# Annotated Variants of a Nanobody Against a Ferredoxin-Fold Target

The target is an AtuA-like ferredoxin-fold domain-containing protein, and the sequence used may be one domain of it. The binder is a nanobody, a single antibody domain that reaches its target mainly through three loops, CDR1 to CDR3.

Target sequence: MSLPRPTPPRALRDLAHARSGDKGNRANVGVLAFDAEGYELLRAHLTPEALASFLKPLGIGEVRRYDLPHLHGFNFVIESGLSGGAGGSLRLDTQGKALAETVLNLPWPPPESARFKS

Starting binder sequence: QVQLQESGGGLVQAGGSLRLSCAASGNISNIIFMGWYRQAPGKEREFVAGINLGIRTRYADSVKGRFTISRDNAKNTVYLQMNSLKPEDTAVYYCAVLKLDSDSPRGISEYWGQGTQVTVSS

A model of the two together, with the target as the first chain:
Amino acid sequence: MSLPRPTPPRALRDLAHARSGDKGNRANVGVLAFDAEGYELLRAHLTPEALASFLKPLGIGEVRRYDLPHLHGFNFVIESGLSGGAGGSLRLDTQGKALAETVLNLPWPPPESARFKS
Amino acid sequence: QVQLQESGGGLVQAGGSLRLSCAASGNISNIIFMGWYRQAPGKEREFVAGINLGIRTRYADSVKGRFTISRDNAKNTVYLQMNSLKPEDTAVYYCAVLKLDSDSPRGISEYWGQGTQVTVSS
Repeated sequence: MSLPRPTPPRALRDLAHARSGDKGNRANVGVLAFDAEGYELLRAHLTPEALASFLKPLGIGEVRRYDLPHLHGFNFVIESGLSGGAGGSLRLDTQGKALAETVLNLPWPPPESARFKS
Repeated sequence: QVQLQESGGGLVQAGGSLRLSCAASGNISNIIFMGWYRQAPGKEREFVAGINLGIRTRYADSVKGRFTISRDNAKNTVYLQMNSLKPEDTAVYYCAVLKLDSDSPRGISEYWGQGTQVTVSS
């Protein structure tokens, strides 16, 4: 039994691991799929727009996605939409590890990707 | 910045074993990948083995079952245990580290070791 597929994914954590880091007004979230199949699903559905929409309650600004194909993953660079630092909703100096955990809760498939049936 | 110190290369007979080490120092926070690449004369550098996020190991097909990668998180050191070595494994082996870096345009910085020679005689 080399490649079990026990249940459909319900959240990003079912397809990937993540790690986050931050400095000032910018955060990074590296999202690395478990395998090549997961990577292709992330590539197709985990868009900057889907992630930005999910993280909107945290007061983030622009999200950019950078492809890491040899790692089966992506790095997302996330700018603060507010002045960053203490008092902002995205507290990058101390919240970096928690951001990855939040991102892993993204529902799968993401709502934006489901609405984008074009 | 990250400094990488490789060791463990050398000359070994076919069927033998070697263990490579790569110790990372400097600004080692937020590493997302540590691993090994190799380059034989006249060939392109190729992936050998790596650890994503210190958790998920990956191997090139040519080394699966013979090579084992592991990491000592306390020492920020990755090891490559190479068993059942073949003359085709002869190459310079390079340690590589990728880390999150908010100052980089892509949010990623990559670092390479100087390389360590592995020679497998028949």

Residues are numbered sequentially along each chain, not by an antibody scheme. Every effect below rests on how a structure prediction model scored the interface; the structures are computed too, and nothing was measured.

## The site

The target offers a mixed surface. Leu32, Phe34, Leu68 and Leu71 are greasy, Arg19, Lys23 and Arg26 are positively charged, and His17, His70, Asn28 and Asn75 are polar.

In the starting model, the binder's CDR1 placed Phe33 on the target's Leu71. In CDR2, Leu53 covered His17, Ala18, Arg19 and Leu32, while Arg56 lay on Phe34. In CDR3, Asp103 formed a salt bridge with Lys23, Arg106 rested on Tyr66, and Ile108 sat against Leu68 and Asn75.

Each variant was built on the incumbent, the best design so far, and replaced it only if it was predicted to bind better.

## Asn52Lys + Ser102Leu

The binder's Asn52, in CDR2, touched the target's Leu32, and its side chain hydrogen-bonded to the backbone of Leu71. Ser102, in CDR3, hydrogen-bonded to Arg26 through its backbone and also to Asn28.

There was reason to expect that Asn52Lys + Ser102Leu made binding to the target much stronger, and both edits were carried forward. In the model, Lys52 contacted Leu32 and Leu71 and hydrogen-bonded to the backbones of Ala33 and Leu71. Leu102 kept the backbone bond to Arg26 and spread over Asp22, Lys23, Arg26, Ala27, Asn28 and Val77. The larger, greasier side chain at 102 probably buried more surface, though the two edits were not separated.

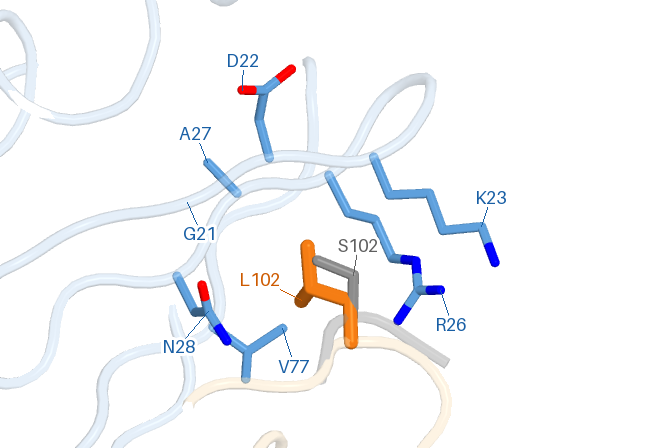
Ser102Leu with the target's Asp22, Lys23, Arg26, Ala27, Asn28 and Val77; the old side chain is gray, the new one orange and the target's residues blue. Here and below, any dashes link polar atoms that lie close in one sampled model; the discussion ignores those that don't recur across predictions.

## Ile31Val + Ile32Leu + Pro105Gly + Arg106Ile

In CDR1, the binder's Ile31 hydrogen-bonded to the target's Arg19 through its backbone, and Ile32 lay against the same arginine. In CDR3, Pro105 made slight contact with Tyr66. Arg106 rested on Tyr66, its side chain hydrogen-bonding to the backbone of Asp67 and its own backbone to Asn75.

With these four edits, the binder likely ranked far below the incumbent, which stayed in place. The model did not settle on a reliable placement, so there were no new contacts to read. One plausible contributor is the loss of Arg106's positive charge close to Asp67, but four edits came together.

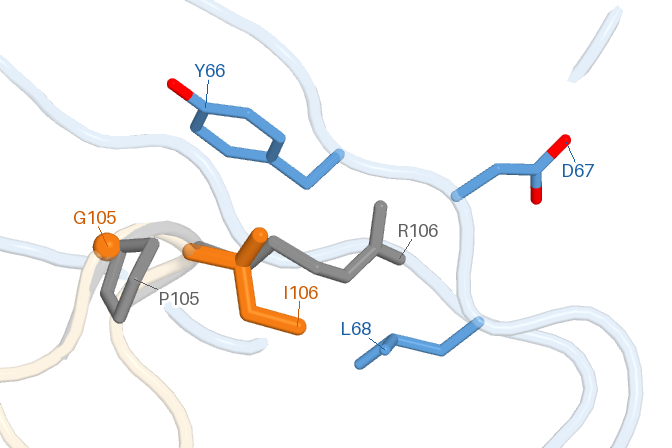
Arg106Ile and Pro105Gly beside the target's Tyr66, Asp67 and Leu68.

## Ile28Leu + Ile55Pro + Ser104Asn + Arg106Lys

The binder's Ile28 (CDR1) and Ser104 (CDR3) had no steady contact with the target. Ile55, in CDR2, touched His17. Arg106 made the contacts with Tyr66, Asp67 and Asn75 described above.

Together, the four edits were predicted to improve binding, and all were carried forward. Lys106 kept Tyr66 and the backbone bond to Asn75 but gave up the bond to Asp67. Pro55 no longer reached the target, Leu28 still did not, and Asn104 only grazed Arg26. Elsewhere, the binder's Arg58 gained a hydrogen bond to His72, while Leu102 lost Val77. These contacts do not clearly explain the gain; what they do show is that a lysine can occupy 106 while keeping the positive charge.

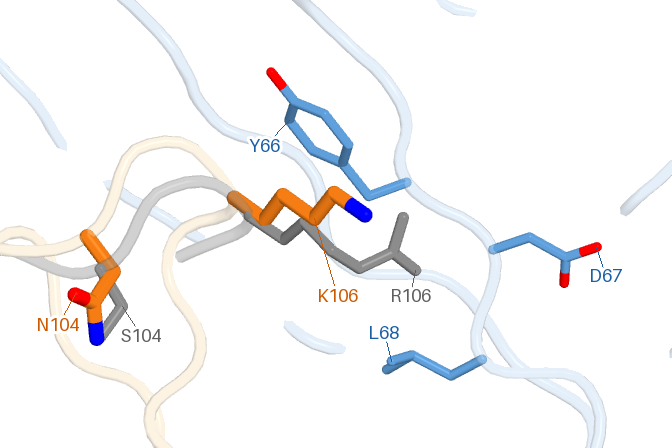
Arg106Lys and Ser104Asn near the target's Tyr66, Asp67 and Leu68.

## Phe33Val + Leu102Met

The binder's Phe33 lay on the target's Leu71. Leu102 covered Asp22, Lys23, Arg26, Ala27 and Asn28, with its backbone bonded to Arg26.

The predicted effect of Phe33Val + Leu102Met on binding, judged against the incumbent, was a large reduction, so neither edit was kept. No trustworthy pose emerged. Valine is smaller than phenylalanine and may have covered Leu71 poorly, but the share owed to methionine, itself a greasy residue, cannot be told apart.

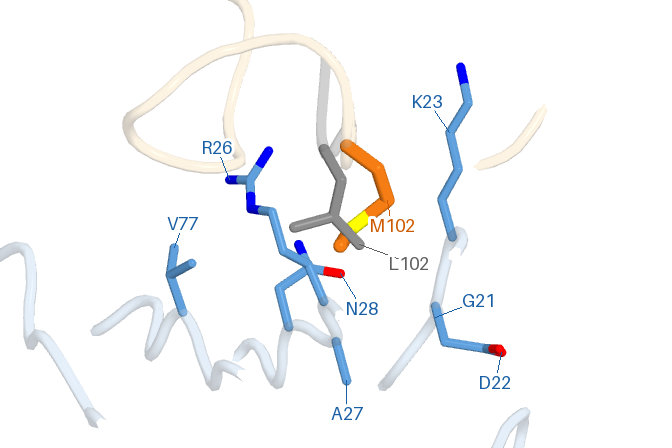
Leu102Met with the target's Asp22, Lys23, Arg26, Ala27 and Asn28.

## Asn30Asp + Leu53Arg

The binder's Asn30, in CDR1, made only light contact with the target's Arg19 and Ser20. Leu53, in CDR2, covered His17, Ala18, Arg19 and Leu32.

There was reason to expect that Asn30Asp + Leu53Arg made binding much weaker, and the incumbent stood. The variant had no dependable pose. Arg53 would have put a positive charge beside the target's own Arg19, a likely source of repulsion, though Asn30Asp was not tested apart from it.

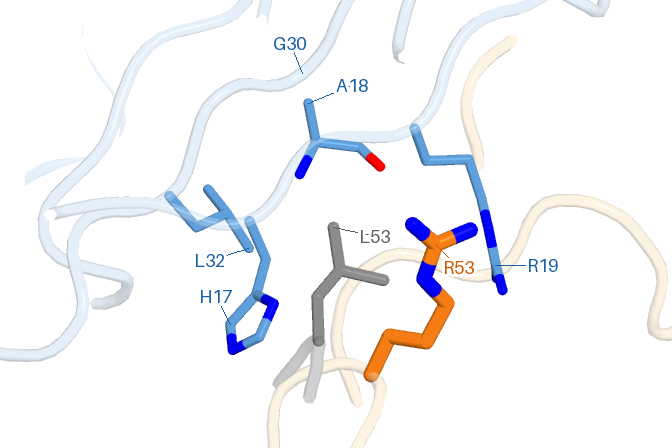
Leu53Arg, with the variant laid onto the earlier design's pose, near the target's His17, Ala18, Arg19 and Leu32.

## Ile31Val + Leu98Phe

The binder's Ile31 bonded to the target's Arg19 through its backbone. Leu98, in CDR3, lay on Leu71.

With Ile31Val + Leu98Phe, the binder likely ranked above the incumbent, and both edits were carried forward. Val31 kept the backbone bond and Phe98 stayed on Leu71, while the binder's framework residue Tyr37 now lay against His70. A larger aromatic side chain at 98 may have filled the area around Leu71 better, but the pair was not split.

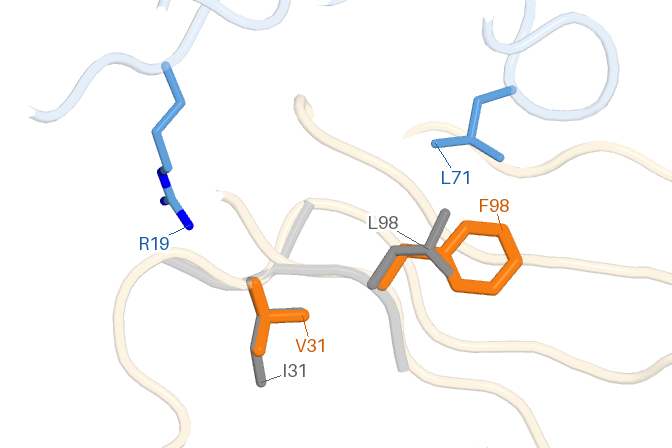
Leu98Phe and Ile31Val with the target's Arg19 and Leu71.

## Arg56Gly + Leu102Val

The binder's Arg56, in CDR2, hydrogen-bonded to the target's His17 and lay on Phe34. Leu102 still held its patch from Asp22 to Asn28.

Arg56Gly + Leu102Val was predicted to weaken binding greatly, and the incumbent remained. The interface was not confidently modelled. Glycine has no side chain to replace arginine's contacts, and valine is shorter than leucine; lost reach is therefore a reasonable inference, with the blame undivided.

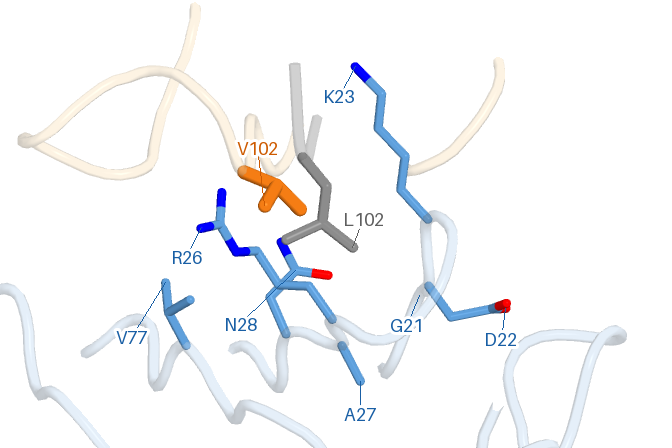
Leu102Val near the target's Asp22, Lys23, Arg26, Ala27 and Asn28.

## Leu53Val + Arg56Gly

Both edits fell in CDR2. The binder's Leu53 covered the target's His17, Ala18, Arg19 and Leu32, and Arg56 held His17 and Phe34.

The predicted effect of Leu53Val + Arg56Gly on binding, judged against the incumbent, was a large reduction, and both edits were dropped. This time the contacts could be read. Val53 kept Arg19 and Leu32 but lost His17 and Ala18, Gly56 touched nothing steadily, and Phe98 came away from Leu71. Two smaller side chains probably left this part of the target less covered.

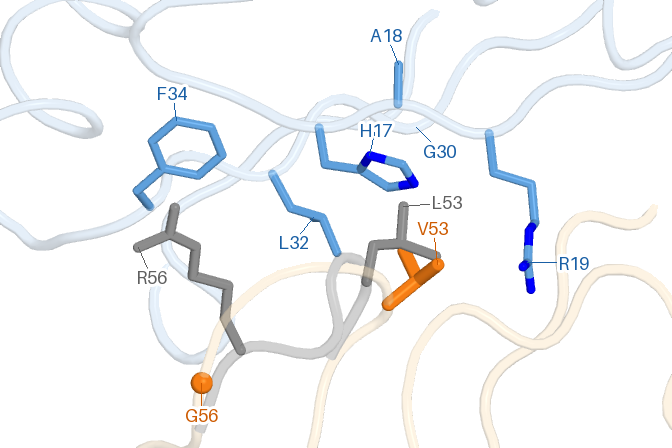
Leu53Val and Arg56Gly with the target's His17, Ala18, Arg19, Leu32 and Phe34.

## Lys52Arg + Arg56Ile

The binder's Lys52 touched the target's Leu32 and Leu71 and hydrogen-bonded to the backbones of Ala33 and Leu71. Arg56 bonded to His17 and lay on Phe34.

There was reason to expect that Lys52Arg + Arg56Ile made binding much weaker, so the incumbent was retained. Arg52 kept its predecessor's contacts and added a bond to the backbone of Phe34. Ile56 stayed on Phe34 but lost His17, as its side chain cannot hydrogen-bond. That loss may have mattered, although contacts from the binder's Ile32 and Phe47 disappeared too.

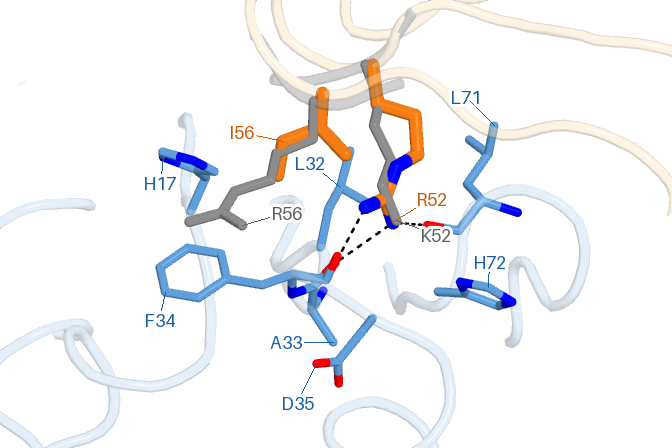
Lys52Arg and Arg56Ile near the target's His17, Leu32, Ala33, Phe34 and Leu71.

## Gly54Tyr + Leu102Glu

The binder's Gly54, in CDR2, lightly met the target's His17. Leu102 covered the stretch from Asp22 to Asn28.

With Gly54Tyr + Leu102Glu, the binder likely ranked far below the incumbent, and neither edit was adopted. No reliable pose was found. Glutamate puts a charge where a greasy side chain had been buried, a probable cost even with Lys23 and Arg26 nearby; the bulk of Tyr54 could equally have contributed.

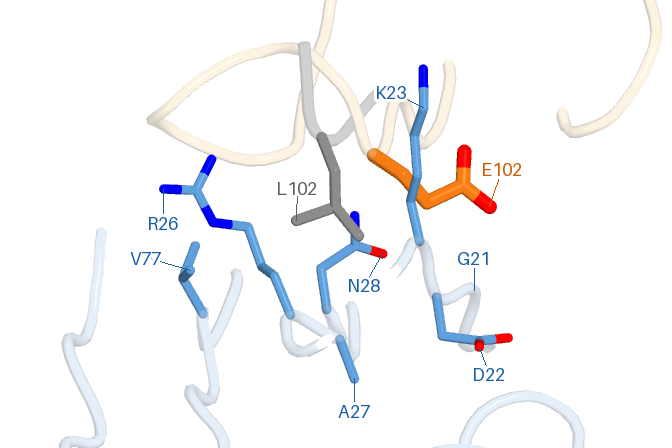
Leu102Glu with the target's Asp22, Lys23, Arg26, Ala27 and Asn28.

## Asn30Glu + Arg56His + Lys106Asn + Gly107Leu

The binder's Asn30 slightly touched the target's Arg19 and Ser20, and Arg56 held His17 and Phe34. Lys106 lay on Tyr66 with a backbone bond to Asn75. Gly107 made backbone bonds to Asn28 and Asn75.

The four edits together were predicted to weaken binding, and the incumbent stayed. Glu30 met Gly21, His56 kept Phe34 but not His17, and Asn106 stayed on Tyr66 with a new hydrogen bond to it. Leu107 lost both backbone bonds. Tyr37 also lost His70. Leucine's bulk may have disturbed the close approach that glycine allowed, but no edit was isolated.

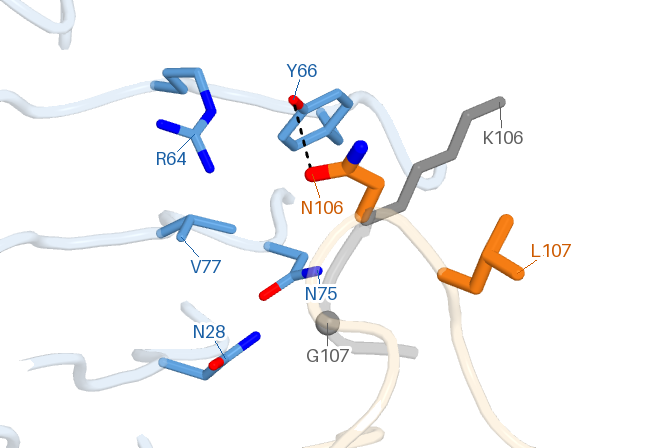
Lys106Asn and Gly107Leu near the target's Asn28, Tyr66 and Asn75.

## Val31Trp + Gly54Ser

The binder's Val31 bonded to the target's Arg19 through its backbone, and Gly54 had slight contact with His17.

The predicted effect of Val31Trp + Gly54Ser on binding, judged against the incumbent, was a large reduction, and neither edit was kept. Locally, little seemed amiss: Trp31 retained the backbone bond, and Ser54 gained a hydrogen bond to His17. However, the framework residues Tyr37 and Phe47 both lost His70. Tryptophan's size may have pushed the binder out of place, though Ser54 was changed at the same time.

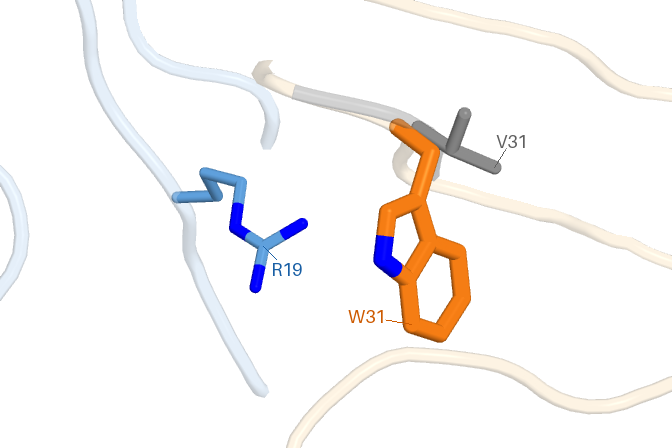
Val31Trp beside the target's Arg19.

## Phe33Tyr + Leu53Ile + Asp101Thr + Ile108Pro

The binder's Phe33 lay on the target's Leu71, and Leu53 covered His17, Ala18, Arg19 and Leu32. In CDR3, Asp101 just met Asn28, and Ile108 contacted Leu68 and Asn75.

There was reason to expect that this four-edit variant made binding weaker, and it was set aside. The whole pose shifted. Tyr33 lost Leu71, Ile53 lost Ala18, Thr101 gained a backbone bond to Asn75, and Pro108 moved to Leu71. Asn30 gained contacts, but Val31 lost its bond to Arg19. Tyrosine's added polarity may have suited greasy Leu71 less well; the shift prevents a firmer reading.

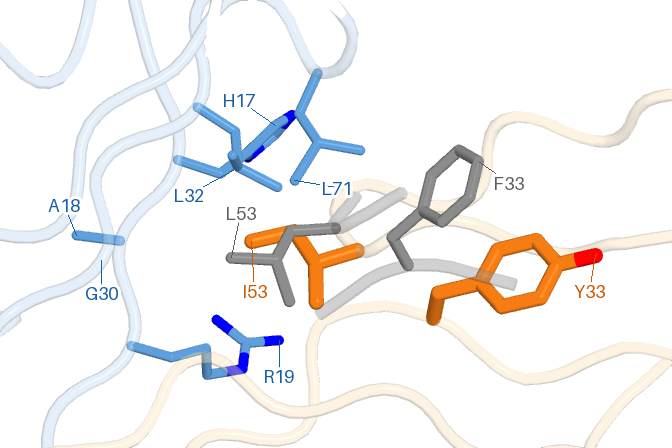
Leu53Ile and Phe33Tyr with the target's His17, Ala18, Arg19, Leu32 and Leu71.

## Gly54Thr + Phe98Ile

The binder's Gly54 lightly touched the target's His17, while Phe98 lay on Leu71.

With Gly54Thr + Phe98Ile, the binder likely ranked far below the incumbent, which was kept. Both new residues held the same contacts as the old ones, but Tyr37 lost His70. Isoleucine is smaller than phenylalanine and not aromatic, so it may have supported this region less well. The listed contacts alone hardly account for so large a drop.

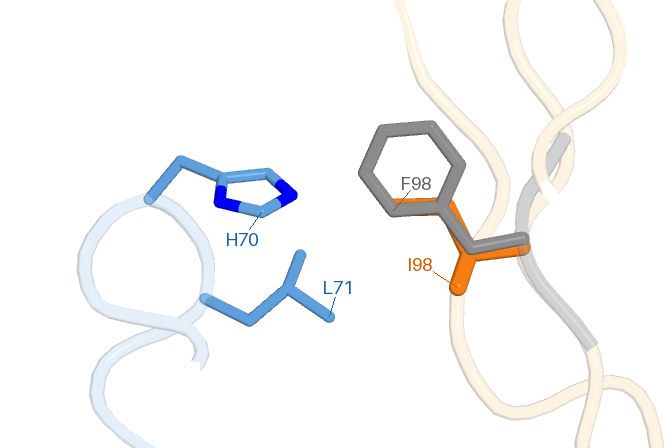
Phe98Ile near the target's His70 and Leu71.

## Arg56Tyr + Arg58Glu + Leu102Tyr + Gly107Gln

The binder's Arg56 held the target's His17 and Phe34. Arg58, also in CDR2, hydrogen-bonded to the backbone of His70 and to His72. Leu102 covered Asp22 to Asn28, and Gly107 made its two backbone bonds to Asn28 and Asn75.

The four edits were predicted to weaken binding greatly, and none was carried forward. The model gave no firm pose. Arg58Glu reversed a charge at a well-connected position, which may have contributed, but four such contacts were disturbed at once.

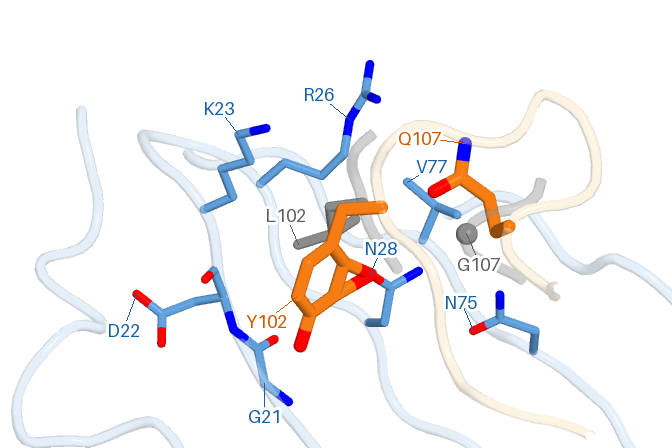
Leu102Tyr and Gly107Gln with the target's Asp22, Lys23, Arg26, Asn28 and Asn75.

## Leu102Asp + Lys106Asp

The binder's Leu102 covered the target's Asp22, Lys23, Arg26, Ala27 and Asn28. Lys106 lay on Tyr66 with a backbone bond to Asn75.

The predicted effect of Leu102Asp + Lys106Asp on binding, judged against the incumbent, was a large reduction, and the incumbent stood. Asp102 kept only Asp22, a residue of like charge and so probably a poor partner. Asp106 retained both of its predecessor's contacts, but Asp103 lost its salt bridge with Lys23. Which edit cost more is unknown.

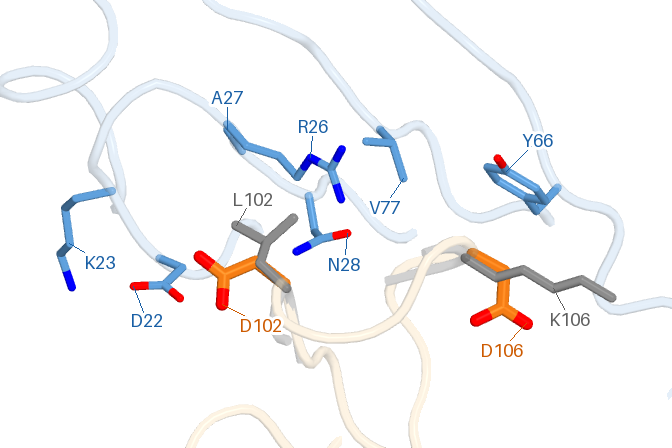
Leu102Asp and Lys106Asp near the target's Asp22, Lys23, Arg26, Asn28 and Tyr66.

## Asn30Glu + Leu53Thr

The binder's Asn30 made slight contact with the target's Arg19 and Ser20, and Leu53 covered His17, Ala18, Arg19 and Leu32.

There was reason to expect that Asn30Glu + Leu53Thr made binding much weaker, and neither edit was kept. Glu30 met Gly21. Thr53 held His17, Ala18 and Arg19 but lost Leu32, plausibly because threonine is smaller and more polar. Tyr37 lost His70 as well, and Asn30Glu may have played a part.

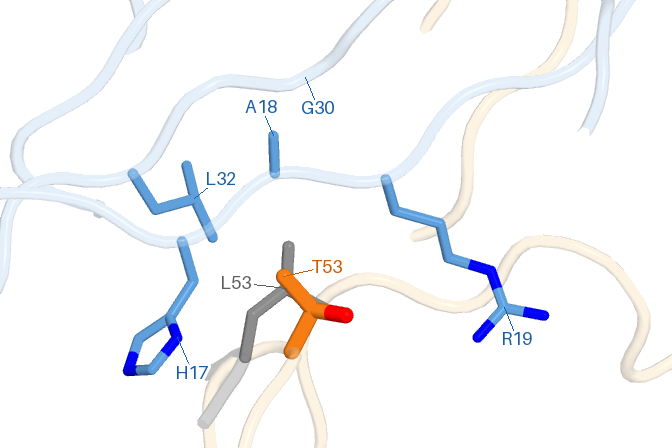
Leu53Thr with the target's His17, Ala18, Arg19 and Leu32.

## The final design

The overall best was the incumbent set by Ile31Val + Leu98Phe. It carried eight edits: Ile28Leu, Ile31Val, Asn52Lys, Ile55Pro, Leu98Phe, Ser102Leu, Ser104Asn and Arg106Lys. It was predicted to bind far better than the starting design, through a confidently modelled interface.

Final binder sequence: QVQLQESGGGLVQAGGSLRLSCAASGNLSNVIFMGWYRQAPGKEREFVAGIKLGPRTRYADSVKGRFTISRDNAKNTVYLQMNSLKPEDTAVYYCAVFKLDLDNPKGISEYWGQGTQVTVSS

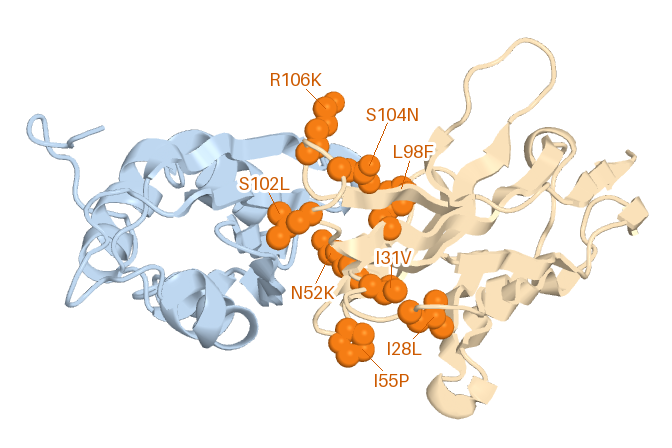
The whole final complex, with the target pale blue, the binder pale orange and the side chains that differ from the start shown as orange spheres.

## What this target wants from a binder

The predictions favor a greasy core flanked by positive charge. Around the target's Leu71, they favor Phe33 and Phe98. Against His17 to Leu32, they favor Leu53; arginine, valine, isoleucine and threonine all appeared in weaker variants, always with other edits.

At 102, leucine over Asp22 to Asn28 accompanied the largest gain. Methionine, valine, tyrosine and both acids accompanied large losses, so shape as well as greasiness may matter, though none was tested alone.

Positive side chains suit positions 52, 56, 58 and 106. Lys52 reaches the backbones of Ala33 and Leu71, Arg56 joins His17 to Phe34, and Arg58 engages His70 and His72. At 106, arginine and lysine both served, while isoleucine, asparagine and aspartate came with losses. Asp103 is the useful exception, a negative charge paired with Lys23.

The predictions advise against adding side chains at Gly54 and Gly107, acids at 30, or tryptophan at 31. Since these edits always came in company, each is a caution rather than a rule, best checked one edit at a time.